User: The target is the divalent-cation tolerance protein CutA from Acidobacteriota.

Target sequence: MTEACVIFTTCGSEETALTIAAALVDQGVAACVNILPGLKSYYYYMGGTHLDEEVMLMIKSTKDRFEDVSQVITELHTYEVPEILMFPVEAASPAFLDWVRQSIAKPEYP

Starting antibody Fv, numbered sequentially along each chain: VH: QVQLQESGPGLVKPSQTLSLTCSFSGFDKKIKVYAVGWIRQPSGKGLEWLAHITGFGRKYYNPSLKSRLTISKDTSKNQVSLKITSVTAADTAVYFCARLNLKTLAFDSWGQGTLVTVSS VL: DIQMTQSTSSLSASVGDRVTITCRASQSVEQFLNWYQQKPGKAVKLLIYWISKLQSGVPSRFSGSGSGTDYTLTISSLQQEDFATYFCQQGLIHPYTFGQGTKLEIK

Predicted starting complex, target first:
Amino acid sequence: MTEACVIFTTCGSEETALTIAAALVDQGVAACVNILPGLKSYYYYMGGTHLDEEVMLMIKSTKDRFEDVSQVITELHTYEVPEILMFPVEAASPAFLDWVRQSIAKPEYP
Amino acid sequence: QVQLQESGPGLVKPSQTLSLTCSFSGFDKKIKVYAVGWIRQPSGKGLEWLAHITGFGRKYYNPSLKSRLTISKDTSKNQVSLKITSVTAADTAVYFCARLNLKTLAFDSWGQGTLVTVSS
Amino acid sequence: DIQMTQSTSSLSASVGDRVTITCRASQSVEQFLNWYQQKPGKAVKLLIYWISKLQSGVPSRFSGSGSGTDYTLTISSLQQEDFATYFCQQGLIHPYTFGQGTKLEIK
């Protein structure tokens, strides 16, 4: 297992997606956010099935920043209970890991 | 309630280092939601973004001045400082401290500004 | 860098007039287009963010619109306290950049 992770969240518009992506990268809690439009979400809710169009964010960061990433998403998300799922990266190229590490700002906690 | 106040030297000689301090208060959310930055305005001219620092400590600099700029923060004192090295007359300006709201990516609160004159 | 252009540097209007100030970006800034008001001796004030969203405490006579790379700030009925310099600004990519400003003078 590397120190890296991928975090997924979905939102209802590209505007929300870009707002979250920019905040994550500008704050230095993520190295990169891919914005994947054209997501079709088919799900069961309140007694019926639904089909919606959504946008997925694929967030590249380090595992020790998951809480920070989650806080930014929760603050900026339009959903009351947003989906936030972390997947640890088992292996990645050394150059990619170095880039992720260099792109993540060190936390400044009191 | 949100307040930002700039403190600076007023007059600086060419080739010296300009040091500025922003003291701020009244942020109603965790500092992680905001950044604090510096924008300057030469007399009769427009606004130029210089740098900002986020609550997580990430620093951003205007590339046109990057080698001369250093931004830092002291979280315990609610202060952000900017240094500009090797100043020239072109650095004469009013310097503003401003709060960047990371939700909107807009500077939603500004200080009154402090004039810095670079003159022999 | 994204250049922000306000082609009108100065304009005059009377109290009660409808005033429009324009801004053009050299490329799309998505939703991250902001408008600011600057008066002499006072702190700069955010008026509008995300192209058209009114900042809290800003009078409803101010509005913003735009699409693509062309943006406008509108004052529907100019008041005496509205004479100021107005700046557009993009917050999408660093360096953040401002238009050169439009000075609104009341006749």

Model: Every structure and effect on binding described here is a computed prediction, not a measurement.

User: The first round is light-chain L92D. What happens?

Model: The leucine only grazes target L18. The predicted effect is strongly negative, so the starting design remains the template, the best design so far. Aspartate yields no reliable pose, but a charge may be unwelcome beside that hydrophobic side chain.

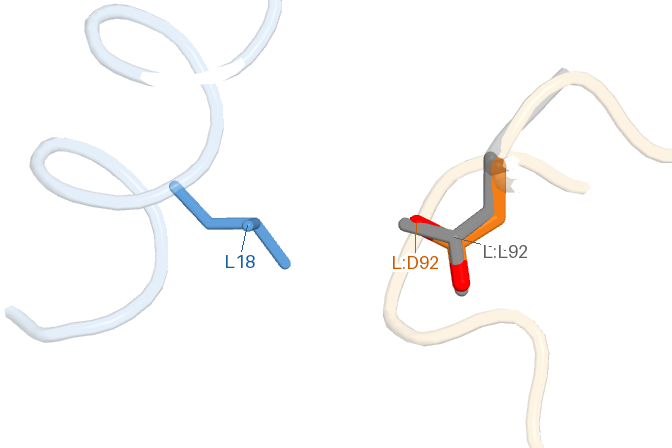
Light-chain L92D is overlaid on the template's pose near target L18, with the old side chain gray, the new one orange and the target blue. The close-ups each come from a single predicted structure, whose polar contacts are dashed; a bond that most other predictions lack is treated as absent in the text.

User: What about heavy-chain F56I?

Model: The phenylalanine rests against target Q27, V29 and D68. Isoleucine ranks lower and is dropped. Its placement is uncertain, though a short, branched side chain probably cannot cover the same surface as a flat ring.

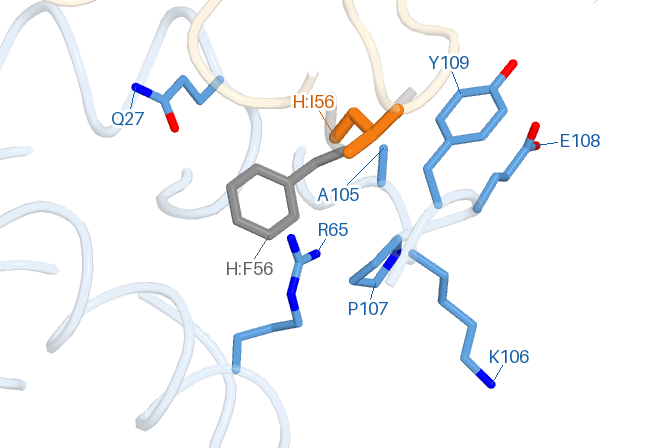
Heavy-chain F56I is shown with target Q27, R65 and A105 through Y109.

User: And light-chain Q31K?

Model: The glutamine lies against target E15 and hydrogen-bonds to its backbone and to T19. Lysine brings a large predicted loss, so the template stands. No dependable pose emerges. Although E15 is acidic, this site may need an amide, which both donates and accepts hydrogen bonds, more than a positive charge.

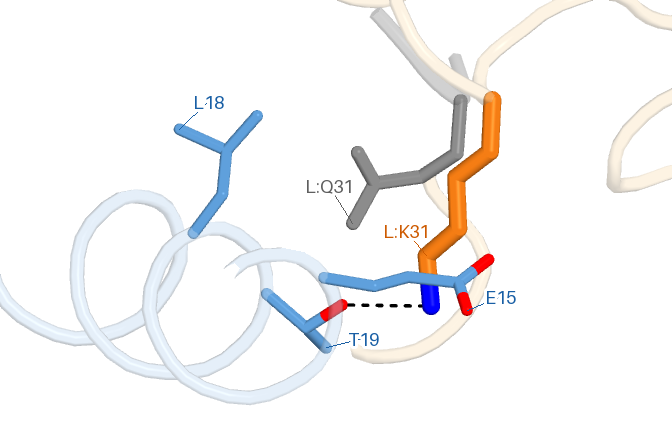
Light-chain Q31K is shown with target E15, L18 and T19.

User: How does heavy-chain F56Y fare, at the ring touching target Q27, V29 and D68?

Model: It is predicted to be tolerated, ranking about level, and the template keeps phenylalanine. Tyrosine preserves those contacts, reaches target P107 and Y109, and hydrogen-bonds to D68. The additions bring no clear benefit, suggesting that the ring itself is what matters.

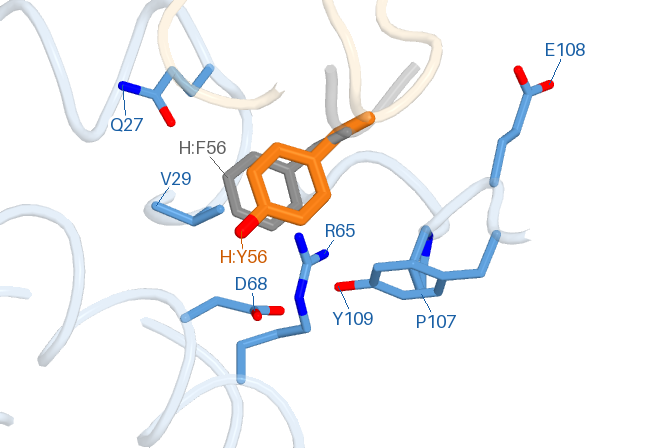
Heavy-chain F56Y appears among target residues including Q27, V29, D68, P107 and Y109.

User: What does heavy-chain K29N do?

Model: This CDR-H1 lysine has no persistent contact with the target. The ranking is essentially unchanged, and the mutation is not kept. Asparagine makes no lasting contact either, which probably explains the indifference.

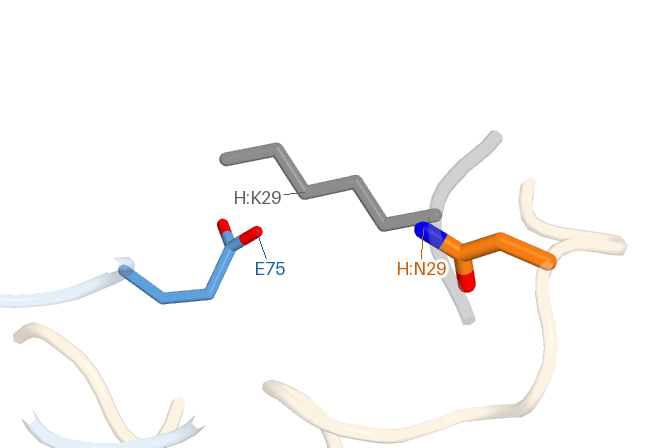
Heavy-chain K29N is shown with target E75.

User: Suppose heavy-chain F56R, Y60H and K103F come together.

Model: Besides the ring over target V29, this replaces Y60, which hydrogen-bonds to the backbone of target V25 and D26, and K103, which leans on target L76. The set is expected to reduce affinity and is left behind. The new contacts are unclear. Losing the ring or the tyrosine's reach could contribute, but neither is isolated.

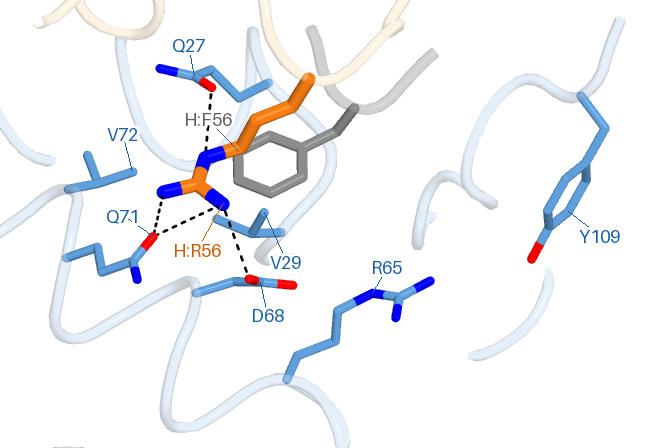
Heavy-chain F56R appears among target residues including Q27, V29, R65 and D68.

User: And heavy-chain T54I, R58K and K103R?

Model: T54 touches target Q27, and K103 touches target L76. R58 hydrogen-bonds to the backbone of target V25 and S103 while lying along Q27, G28 and A105. This variant ranks far lower, and the template holds. Preserving charge is evidently not enough, though without a trustworthy pose the cause stays open.

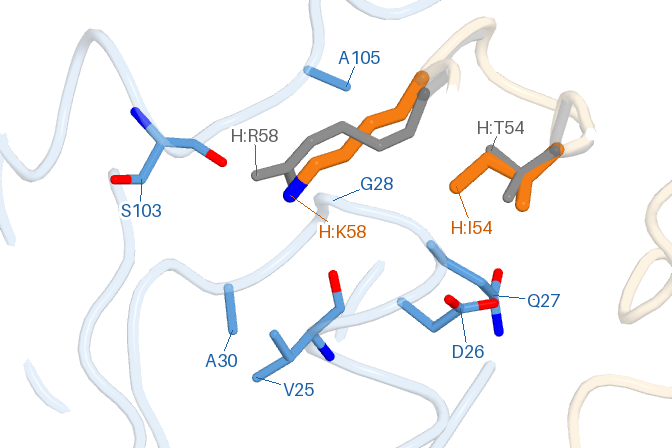
Heavy-chain R58K and T54I are overlaid on the template's pose near target V25 through G28, S103 and A105.

User: What about heavy-chain G55P and F56M with light-chain E30D?

Model: The glycine brushes target E108, the phenylalanine covers target Q27, V29 and D68, and the glutamate meets target L18. The predicted effect is negative, so none is kept. The complex is not reliably placed. Proline may strain CDR-H2, methionine lacks the ring and aspartate has less reach, but their effects cannot be separated.

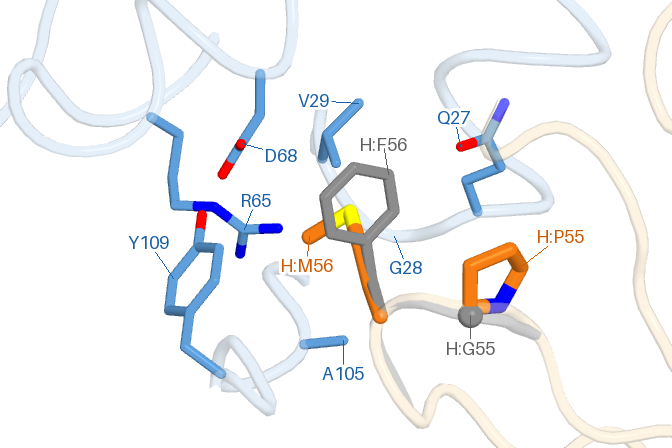
Heavy-chain F56M and G55P are overlaid on the template's pose near target residues including Q27, V29 and D68.

User: Light-chain F32 sits against target L18. What does F32E do?

Model: It is predicted to be very damaging and is discarded. The new contacts are unresolved, but a carboxylate is probably a poor partner for leucine's nonpolar surface.

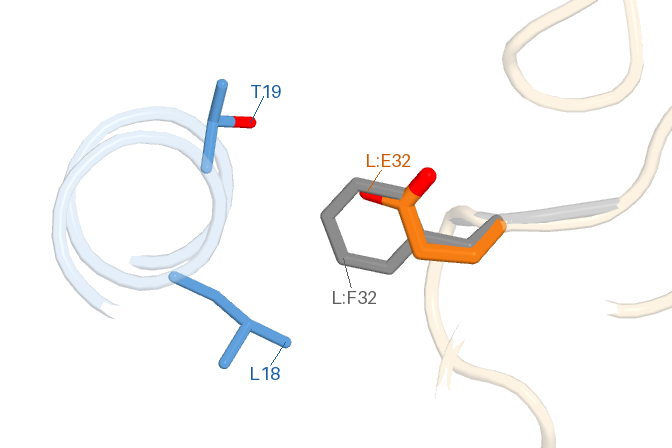
Light-chain F32E is overlaid on the template's pose beside target L18 and T19.

User: And light-chain F32M, at that same contact with target L18?

Model: It ranks lower, so phenylalanine stays. Methionine still touches L18, which may explain why it costs less than glutamate. Heavy-chain K32 and T54 gain hydrogen bonds to target Q27, and heavy-chain L102 reaches target A23. However, light-chain Q31 loses its bond to the target E15 backbone, so the ring may help position its neighbor.

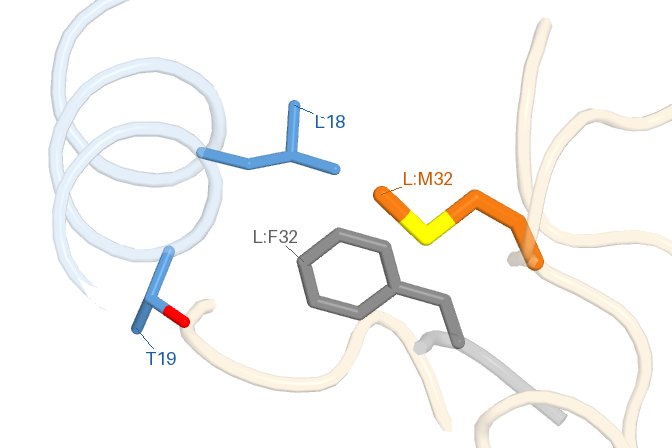
Light-chain F32M is shown with target L18 and T19.

User: How about heavy-chain R58S with light-chain E30L and F32H?

Model: The arginine bonds to the backbone of target V25 and S103, while both light-chain residues contact target L18. The result is a large predicted loss, leaving the template unchanged. No pose is convincing. A more polar ring beside L18 could contribute, but so could either other mutation.

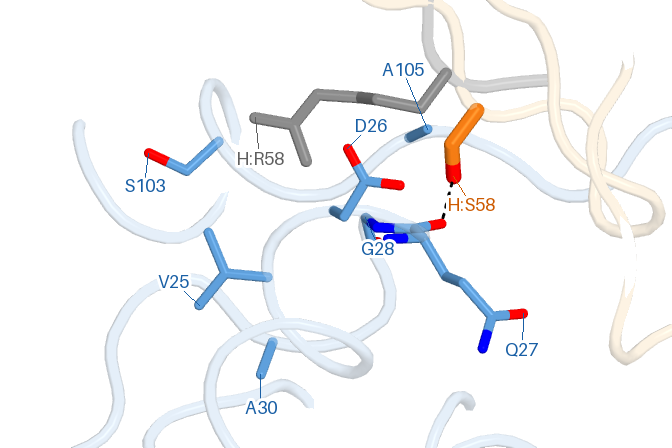
Heavy-chain R58S is shown with target V25 through G28, A30, S103 and A105.

User: What comes of heavy-chain V33D and G55R with light-chain E30V?

Model: The valine and glycine only skim target E75 and E108, respectively, and the glutamate rests on target L18. The combination is expected to reduce affinity sharply and is set aside. Aspartate may repel E75, or arginine may crowd the loop, but there is no firm pose to judge from.

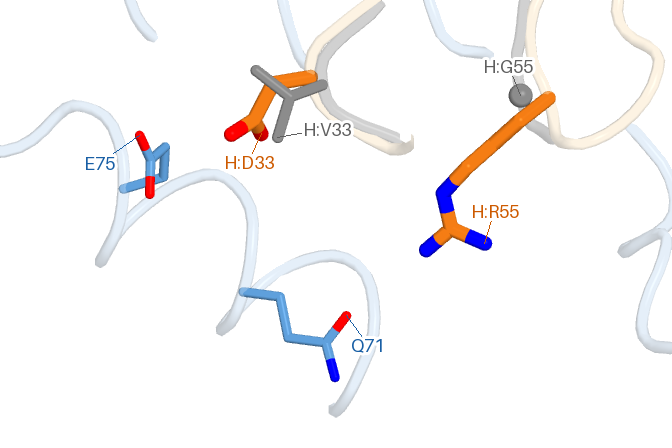
Heavy-chain G55R and V33D are overlaid on the template's pose with target Q71 and E75.

User: What about heavy-chain L105M?

Model: This CDR-H3 leucine hardly reaches target A22. Methionine gives a large predicted gain, and the variant becomes the template. It fits against target A22 and D26, while heavy-chain T54 and the heavy-chain K32 backbone gain hydrogen bonds to target Q27. The longer, unbranched side chain plausibly fills space along the helix and lets neighboring loops settle.

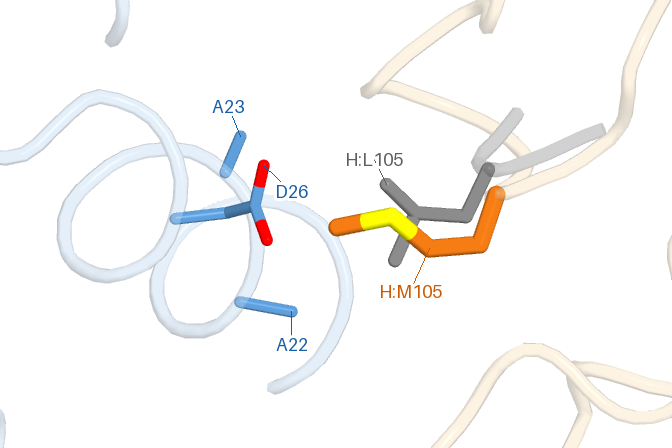
Heavy-chain L105M is shown with target A22, A23 and D26.

User: On that template, what does heavy-chain G55S do?

Model: The glycine now lightly touches target Q27 and E108. Serine is predicted to be advantageous and is carried forward. It hydrogen-bonds to Q27, and the backbones of heavy-chain K32 and V33 gain bonds to target E75. Heavy-chain T54 loses its bond to the Q27 backbone, and heavy-chain K73 no longer rests on target E108. A small polar side chain seems to add a bond without crowding the loop.

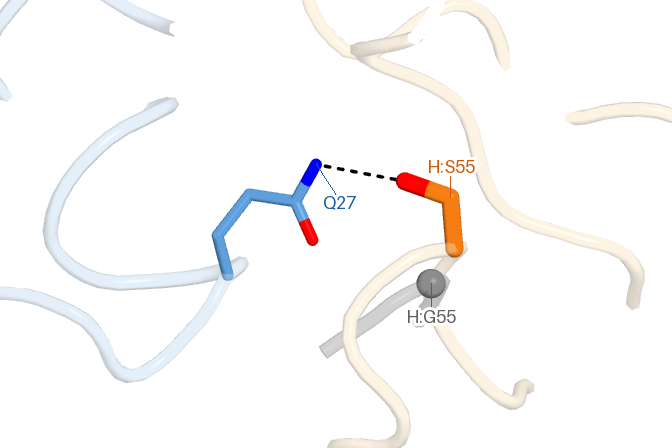
Heavy-chain G55S is shown with target Q27.

User: And heavy-chain V33T and R58N with light-chain I93L?

Model: The valine contacts target V72, E75 and L76, with a backbone bond to E75. The arginine lies along target Q27 and G28 and bonds to the S103 backbone. The isoleucine has no stable contact. The variant ranks higher, so all three mutations join the template.

Threonine keeps valine's shape and contacts while adding a hydrogen bond to E75. Asparagine bonds to the target D26 backbone and touches Q27, G28 and A105, while leucine stays uninvolved. Either new bond could help, but no mutation can be credited alone.

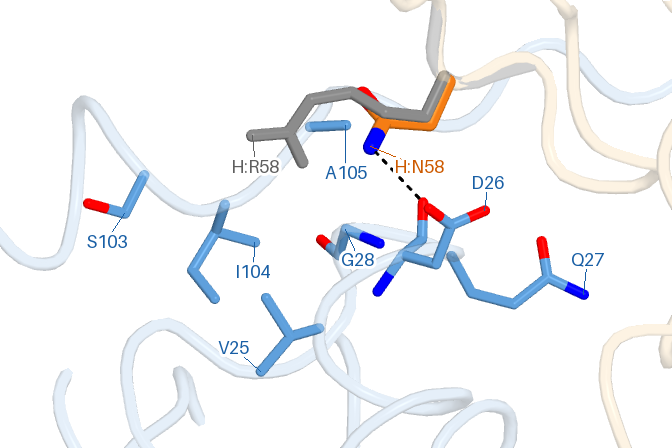
Heavy-chain R58N is shown with target V25 through G28 and S103 through A105.

User: How do heavy-chain T33K, F56N and Y60N fare?

Model: T33 bonds to target E75 and touches V72 and L76, F56 covers target Q27, V29, D68 and V72, and Y60 bonds to the backbone of target V25 and D26. The predicted effect is negative, so the template stays.

Lysine bonds to target Q71 but gives up L76 and the side-chain bond to E75. N56 bonds only to the target Q27 backbone, and N60 only to that of D26. Heavy-chain K32 and T54 also lose bonds to Q27. Reduced packing is a likely cause, though the individual shares are unknown.

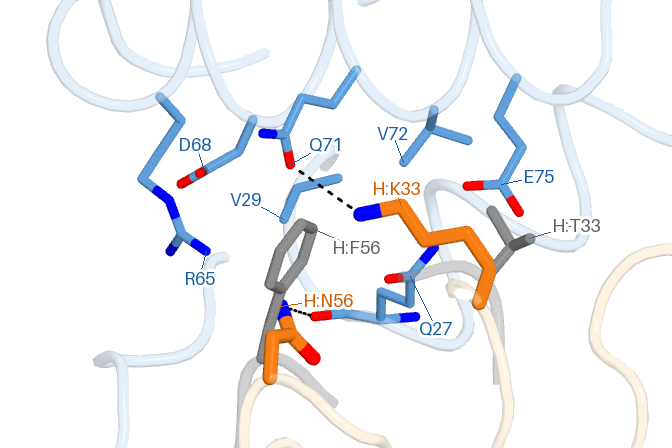
Heavy-chain F56N and T33K appear among target residues including Q27, V29, Q71, V72 and E75.

User: Which design is best overall?

Model: The one carrying heavy-chain V33T, G55S, R58N and L105M with light-chain I93L, which ranks far higher than the start.

Its sequence: VH: QVQLQESGPGLVKPSQTLSLTCSFSGFDKKIKTYAVGWIRQPSGKGLEWLAHITSFGNKYYNPSLKSRLTISKDTSKNQVSLKITSVTAADTAVYFCARLNLKTMAFDSWGQGTLVTVSS VL: DIQMTQSTSSLSASVGDRVTITCRASQSVEQFLNWYQQKPGKAVKLLIYWISKLQSGVPSRFSGSGSGTDYTLTISSLQQEDFATYFCQQGLLHPYTFGQGTKLEIK

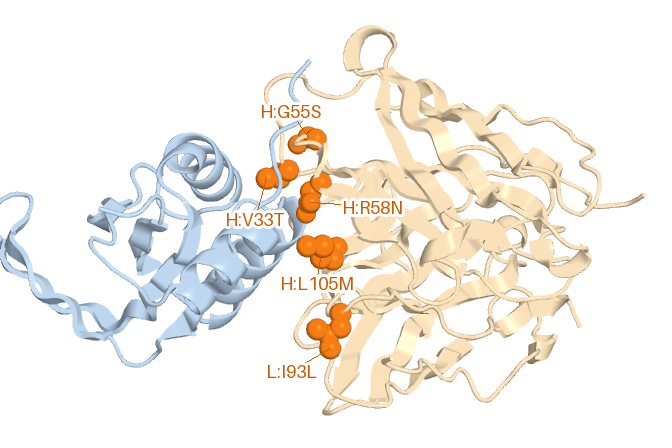
The whole final complex shows the target in pale blue and the binder in pale orange, with side chains that differ from the start as orange spheres.

User: What does this target want from a binder?

Model: The predictions favor surrounding target D26 and Q27 with hydrogen bonds. Heavy-chain H52 and light-chain H94 and Y96 engage D26, heavy-chain N58 and Y60 hold its backbone, and the small, polar heavy-chain T54 and S55 engage Q27.

Around that center, they favor a flexible hydrophobic methionine at heavy-chain 105 against target A22, and aromatic rings at heavy-chain 56 over target V29 and light-chain 32 over target L18. Glutamine suits light-chain 31 beside target E15 and T19. Threonine appears to suit heavy-chain 33 beside target E75, though it is seen only in combination.

They disfavor acidic residues at light-chain 32 and 92, lysine at light-chain 31, and the loss of either aromatic ring.